# Mutations in a minibinder against a RimJ/RimL family N-acetyltransferase

The starting design was a 71-residue, three-helix minibinder set against a RimJ/RimL family protein N-acetyltransferase from Pseudonocardiales.

Target sequence: MTGSPTTTGTLTTERLPLRPWQPEDAQAALEIYGDADVARWLAMPAGRWAVERTADRYVIGGAELLPLPPGDEDLEIAWQLNPAAWGHGYADEAMFAVASWAFDHDVDELFTVIRPENTETAATVRQNGMHWVGETTKYFGLELQVFRLRQADLDRTAPTAHRPPSYA

Starting binder: MTKKEVKEYYDEVLEEMRDVVDDDSYSNSEKRAILISKLRGFGEEADKSPQFPLMVKGYLELLTFIRIVFQ

The binder's third helix supplied most of the interface, running from target Trp41 and Met44 to target Val113 and Phe140. Its first helix also reached Phe140, while its second lay along the target's surface from Ile32 to Trp41. All structures and binding outcomes here were computed, with no measured affinities behind them. Each variant was made from the running best and compared with it.

## L14V

Binder Leu14, in helix 1, rested against target Phe140. With valine there, predicted affinity fell sharply. Val14 still reached the ring, but the binder shifted, and helix 2 lost its contacts with target Ile32, Gly34 and Asp35 as binder Lys3 moved onto the latter two. Leucine's extra length probably helped set the binder's position.

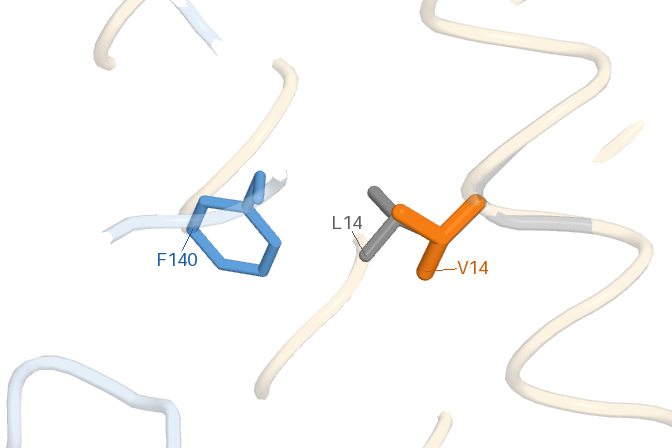
L14V beside target Phe140, with the old binder laid onto the new pose, the old side chain gray, the new one orange and target residues blue. Throughout, dashed lines are the polar contacts of just the one model drawn; the discussion ignores those that don't recur across predictions.

## R18K/Y59F/V69A

Binder Arg18 hydrogen-bonded to the backbone of target Phe140, Tyr59 lay against target Trp41, and the backbone of Val69 bonded to target Arg115. Together, the mutations were predicted to weaken binding. All three positions kept those contacts, and Phe59 added target Val38, but binder Arg32 and Gln71 lost hydrogen bonds to the target's backbone. No single mutation could be blamed.

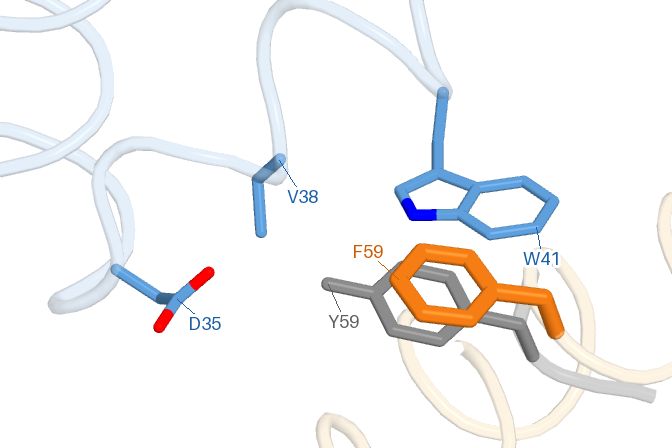
Y59F with target Asp35, Val38 and Trp41.

## R67K

In helix 3, binder Arg67 formed a salt bridge with target Glu76 and leaned on target Ala78. Lysine was computed to be strongly unfavorable. It paired with target Glu64 instead, giving up both original partners, and binder Leu60, Leu63 and Gln71 also lost contacts. Positive charge alone was apparently insufficient; this site on the target's strands seemed to need arginine's reach and broad guanidinium group.

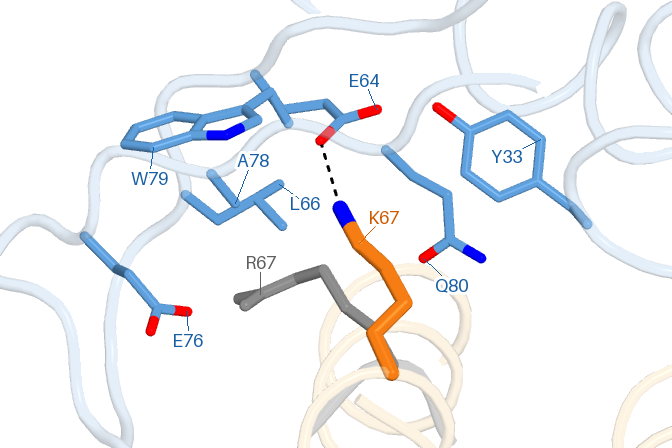
R67K with target Glu64, Glu76 and Ala78.

## R32M/A46R/I68K

Binder Arg32 bonded to the backbone of target Ile32, Ala46 sat against target Trp41, and Ile68 touched target Val113 and Phe140. Predicted affinity was far lower after these mutations, and the complex could not be modelled reliably. Placing a charge in the hydrophobic site at 68, or crowding Trp41 with arginine, may have been responsible.

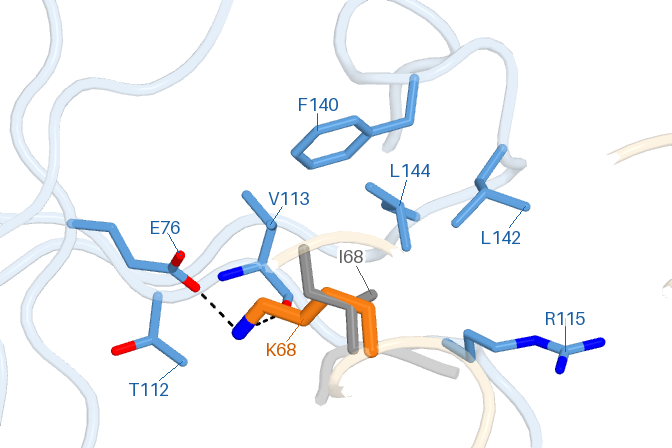
I68K with target Val113, Phe140 and neighboring residues.

## R40F

Binder Arg40, in helix 2, formed a salt bridge with target Asp35. Predicted affinity fell with phenylalanine, which only grazed target Asp35 and Asp37. An uncharged ring probably offered this acidic patch little in exchange for the ion pair.

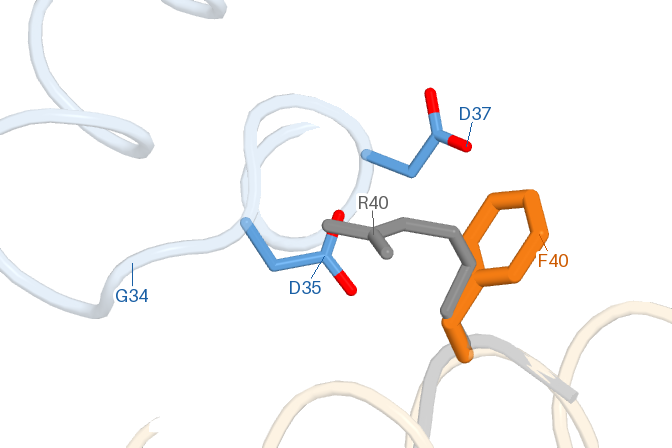
R40F with target Gly34, Asp35 and Asp37.

## R18K/L39A/I68M

This variant changed binder Arg18, bonded to the backbone of target Phe140; Leu39, at the fringe of target Val38; and Ile68, against target Val113 and Phe140. It was computed to be unfavorable, and the starting design remained the running best. Lys18 kept its bond and Met68 added target Tyr139, but Ala39 made no lasting contact. Binder Leu60 lost target Trp41, and Leu63 lost target Val38 and Leu42, suggesting that helix 3 sat less snugly.

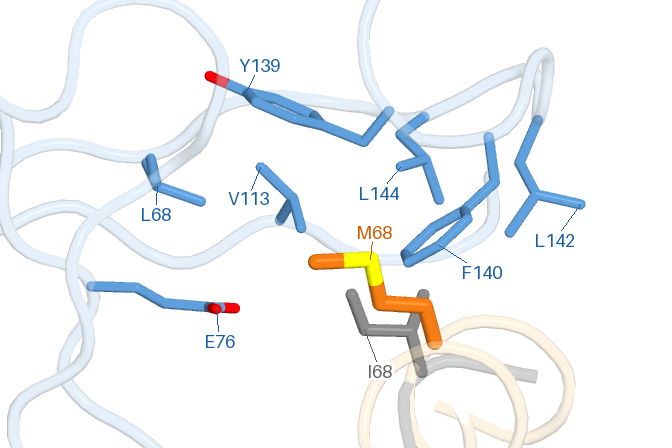
I68M with target Val113, Tyr139 and Phe140.

## R32K/I36L/D47E

All three mutations lay in helix 2, where binder Arg32 bonded to the backbone of target Ile32, Ile36 covered target Gly34, and Asp47 paired with target Arg40. Predicted affinity rose, and the variant became the running best. Leu36 and Glu47 kept their predecessors' partners, while Lys32 lost the hydrogen bond and merely brushed target Tyr33. The contacts did not explain the gain, although leucine and glutamate generally suit helices better than isoleucine and aspartate.

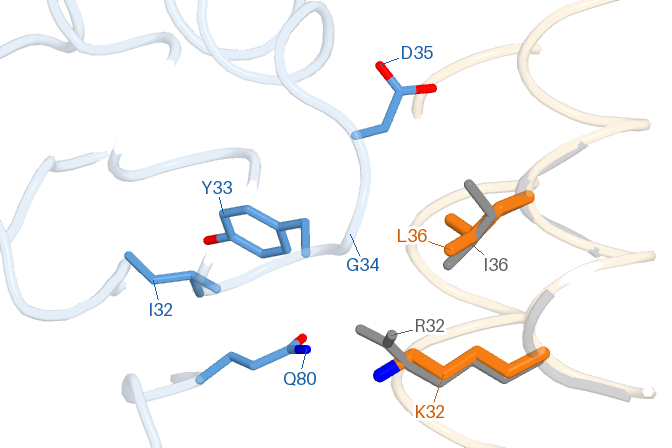
I36L and R32K with target Ile32, Tyr33 and Gly34.

## Y10V/G43N/I68L

Binder Tyr10 and Gly43 lightly touched target Phe140 and Trp41, respectively, and Ile68 lay against target Val113 and Phe140. The combination was predicted to weaken binding greatly. Val10 lost touch with the target, though Asn43 hydrogen-bonded to Trp41 and Leu68 added target Leu142. Binder Arg40 lost its salt bridge with target Asp35, so the new contacts may have come at the cost of more useful ones.

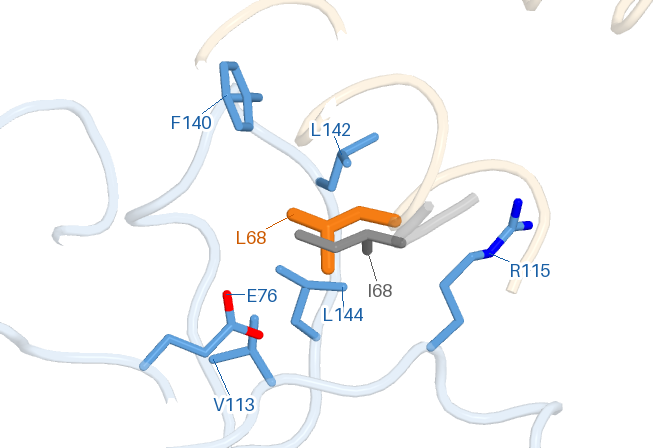
I68L with target Val113, Phe140 and Leu142.

## E47F/Y59E/L60T

Binder Glu47 paired with target Arg40, Tyr59 lay against target Trp41, and Leu60 touched both Trp41 and target Pro45. Predicted affinity dropped steeply. Phe47 had no stable partner, Glu59 hydrogen-bonded to Trp41, and Thr60 met target Arg48 and Leu66. Binder Ala46 and Phe52 both left Trp41. Losing the salt bridge while disturbing the nonpolar cover on this tryptophan was a likely cause.

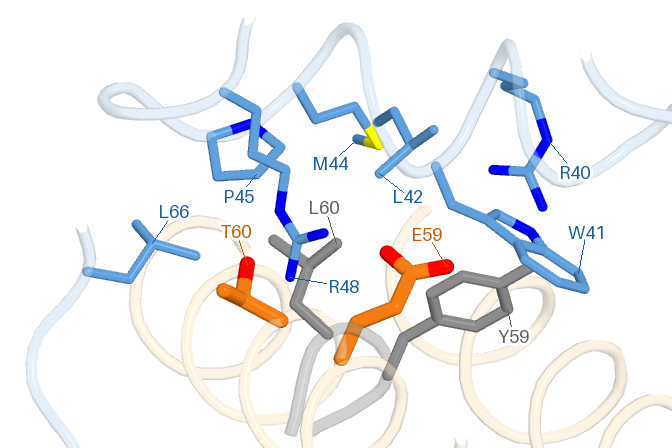
L60T and Y59E with target Trp41, Pro45, Arg48 and Leu66.

## L60Q

Binder Leu60, in contact with target Trp41 and Pro45, was next changed alone. Glutamine was predicted to strengthen binding and was carried forward in the new running best. It stayed against Pro45 while hydrogen-bonding to the Trp41 backbone and to target Arg48. Binder Lys57 and Arg67 gained salt bridges with target Asp72 and Glu64, respectively, although Leu63 and Thr64 lost some packing. The amide probably satisfied polar groups that leucine could not.

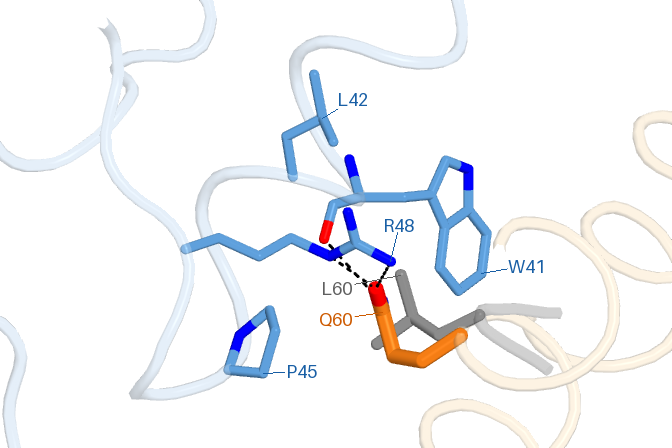
L60Q with target Trp41, Leu42, Pro45 and Arg48.

## G43A

Binder Gly43, in helix 2, made only glancing contact with target Trp41. Alanine left predicted affinity essentially unchanged and was not kept. Its methyl group settled against the ring, apparently fitting without adding much.

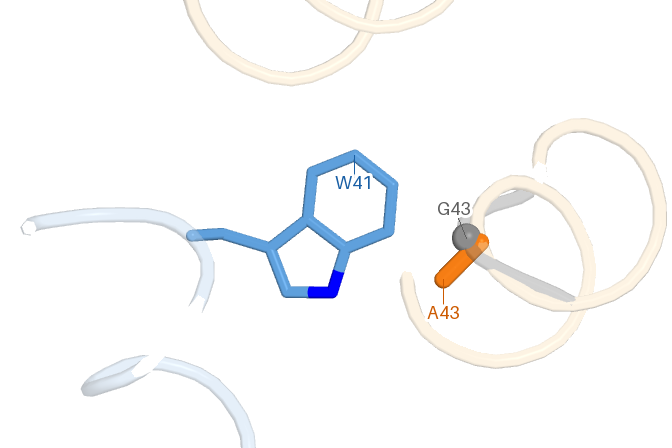
G43A with target Trp41.

## Q60H/T64S/F65H

Binder Gln60 linked target Trp41, Pro45 and Arg48, while Thr64 and Phe65 met target Phe140, with Phe65 also touching target Leu142. These mutations were computed to be highly unfavorable. His60 kept the bond to the Trp41 backbone but not to Arg48. Ser64 left Phe140 and His65 left Leu142, both contacting target Tyr139. Smaller or more polar side chains probably suited this hydrophobic loop poorly, though their effect was not separated from that of His60.

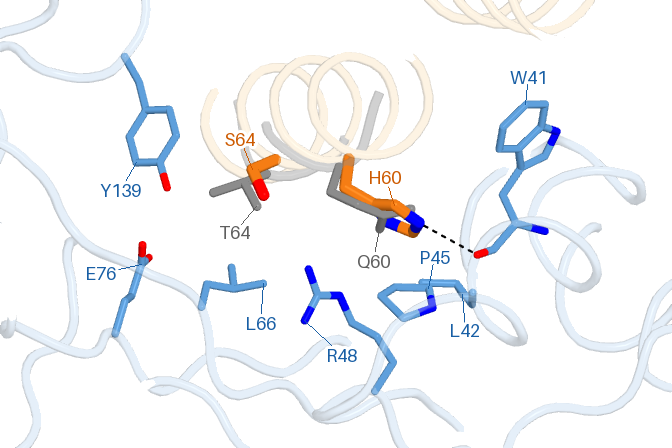
Q60H and T64S with target Trp41, Pro45, Arg48 and Tyr139.

## K32E/F65L/I68M

Binder Lys32 skimmed target Tyr33, while Phe65 and Ile68 shared target Phe140 and touched target Leu142 and Val113, respectively. Predicted affinity was much lower. Leu65 and Met68 kept those partners, but Glu32 made no lasting contact and binder Thr64 lost Phe140. Shape may have mattered as much as hydrophobicity here, or the reversed charge may have been costly near the target's acidic patch.

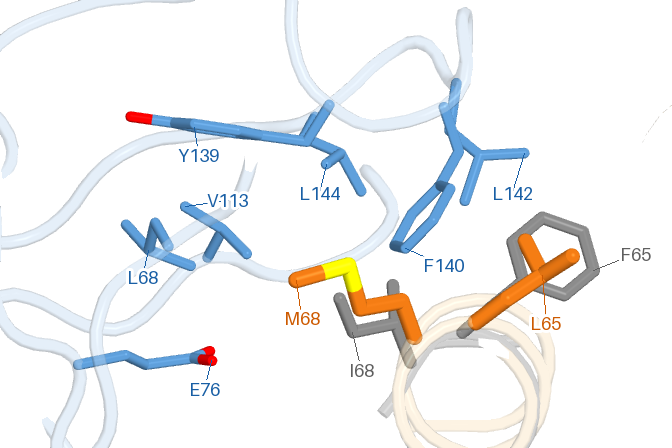
I68M and F65L with target Val113, Tyr139, Phe140 and Leu142.

## Y10F/F52V/I68W

Binder Tyr10 lay at the margin of target Pro69 and Phe140, Phe52 covered target Trp41 and Met44, and Ile68 sat against target Val113 and Phe140. The variant was predicted to weaken binding severely, and its placement on the target was uncertain. Tryptophan may have overfilled one hydrophobic site while valine underfilled the other.

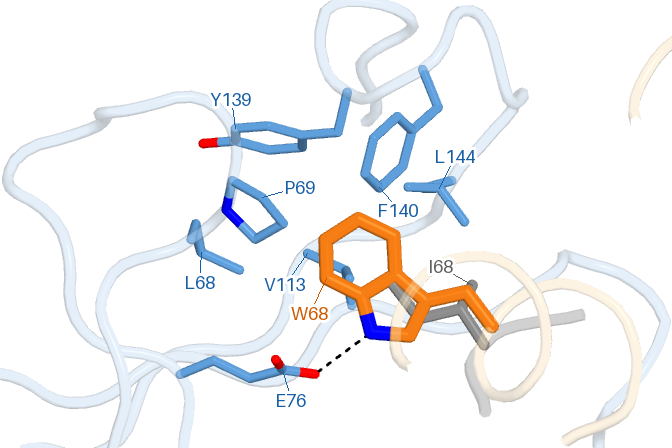
I68W with target Val113, Tyr139, Phe140 and Leu144.

## F52M/E61L/L63Q

Along helix 3, binder Phe52 touched target Trp41 and Met44, Glu61 touched target Pro69, and Leu63 touched target Val38. Predicted affinity fell a long way. Leu61 stayed on Pro69, but Met52 lost Met44. Gln63 left Val38 to bond with target Arg48, and binder Gln60 lost its side-chain bonds to Arg48 and the Trp41 backbone. The two glutamines may have competed for the same arginine.

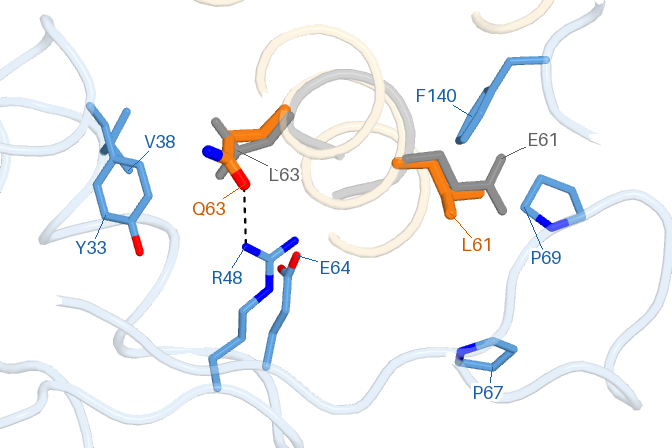
L63Q and E61L with target Val38, Arg48 and Pro69.

## E61D

Binder Glu61 rested on Pro69 in a target loop. Shortening it to aspartate made no appreciable difference to predicted affinity, and the running best was unchanged. Asp61 kept the contact, and its proximity to the like charge of target Asp72 appeared to be tolerated.

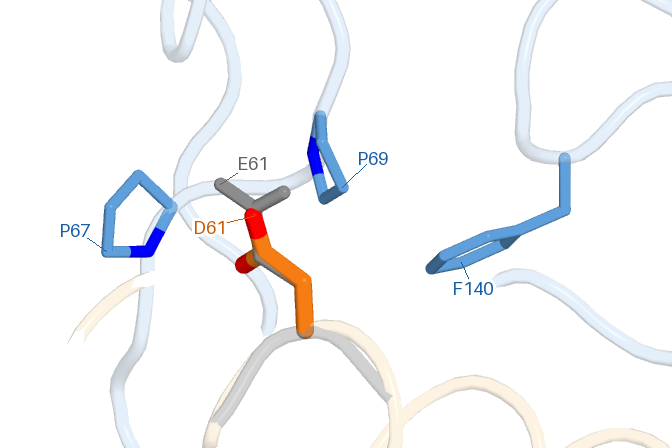
E61D with target Pro67, Pro69 and Phe140.

## The final design

The best design overall carried R32K/I36L/D47E/L60Q. Its predicted affinity was far higher than that of the starting design, and its interface was modelled with confidence.

Final binder: MTKKEVKEYYDEVLEEMRDVVDDDSYSNSEKKAILLSKLRGFGEEAEKSPQFPLMVKGYQELLTFIRIVFQ

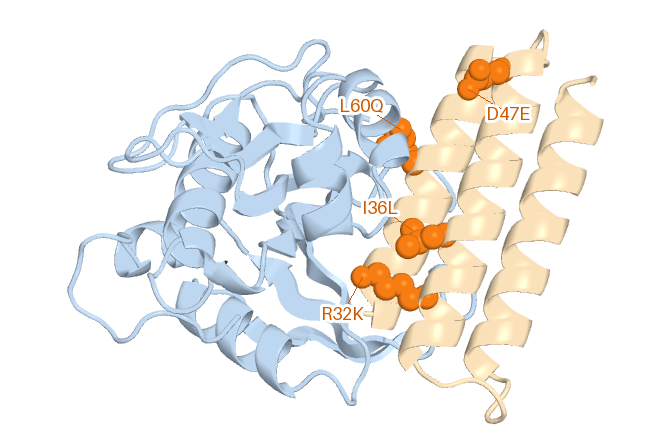
The final complex, with the target pale blue, the binder pale orange and the side chains that differ from the start as orange spheres.

## What the target wants from a binder

The predictions favored nonpolar cover over two target patches: binder Ala46, Phe52, Val56, Tyr59 and Leu63 around Val38, Trp41 and Met44, and binder Leu14, Thr64, Phe65 and Ile68 around Phe140. Every variant that replaced Phe52, Tyr59, Phe65 or Ile68 had lower predicted affinity, although none changed these residues alone.

Single mutations gave the clearest preferences: leucine over valine at binder position 14, arginine at 40 facing target Asp35, arginine at 67 facing target Glu76, and glutamine at 60 to bridge target Arg48 and the Trp41 backbone. Lys32, Leu36 and Glu47 were favored as a group, with Glu47 preserving an acidic partner for target Arg40. Binder positions 43 and 61 accepted small changes.

The predictions argued against breaking the salt bridges at binder positions 40 and 67, shortening Leu14 and, less certainly, putting charged or oversized side chains into the hydrophobic patches. Added contacts were no guarantee of higher predicted affinity, especially when established ones were lost.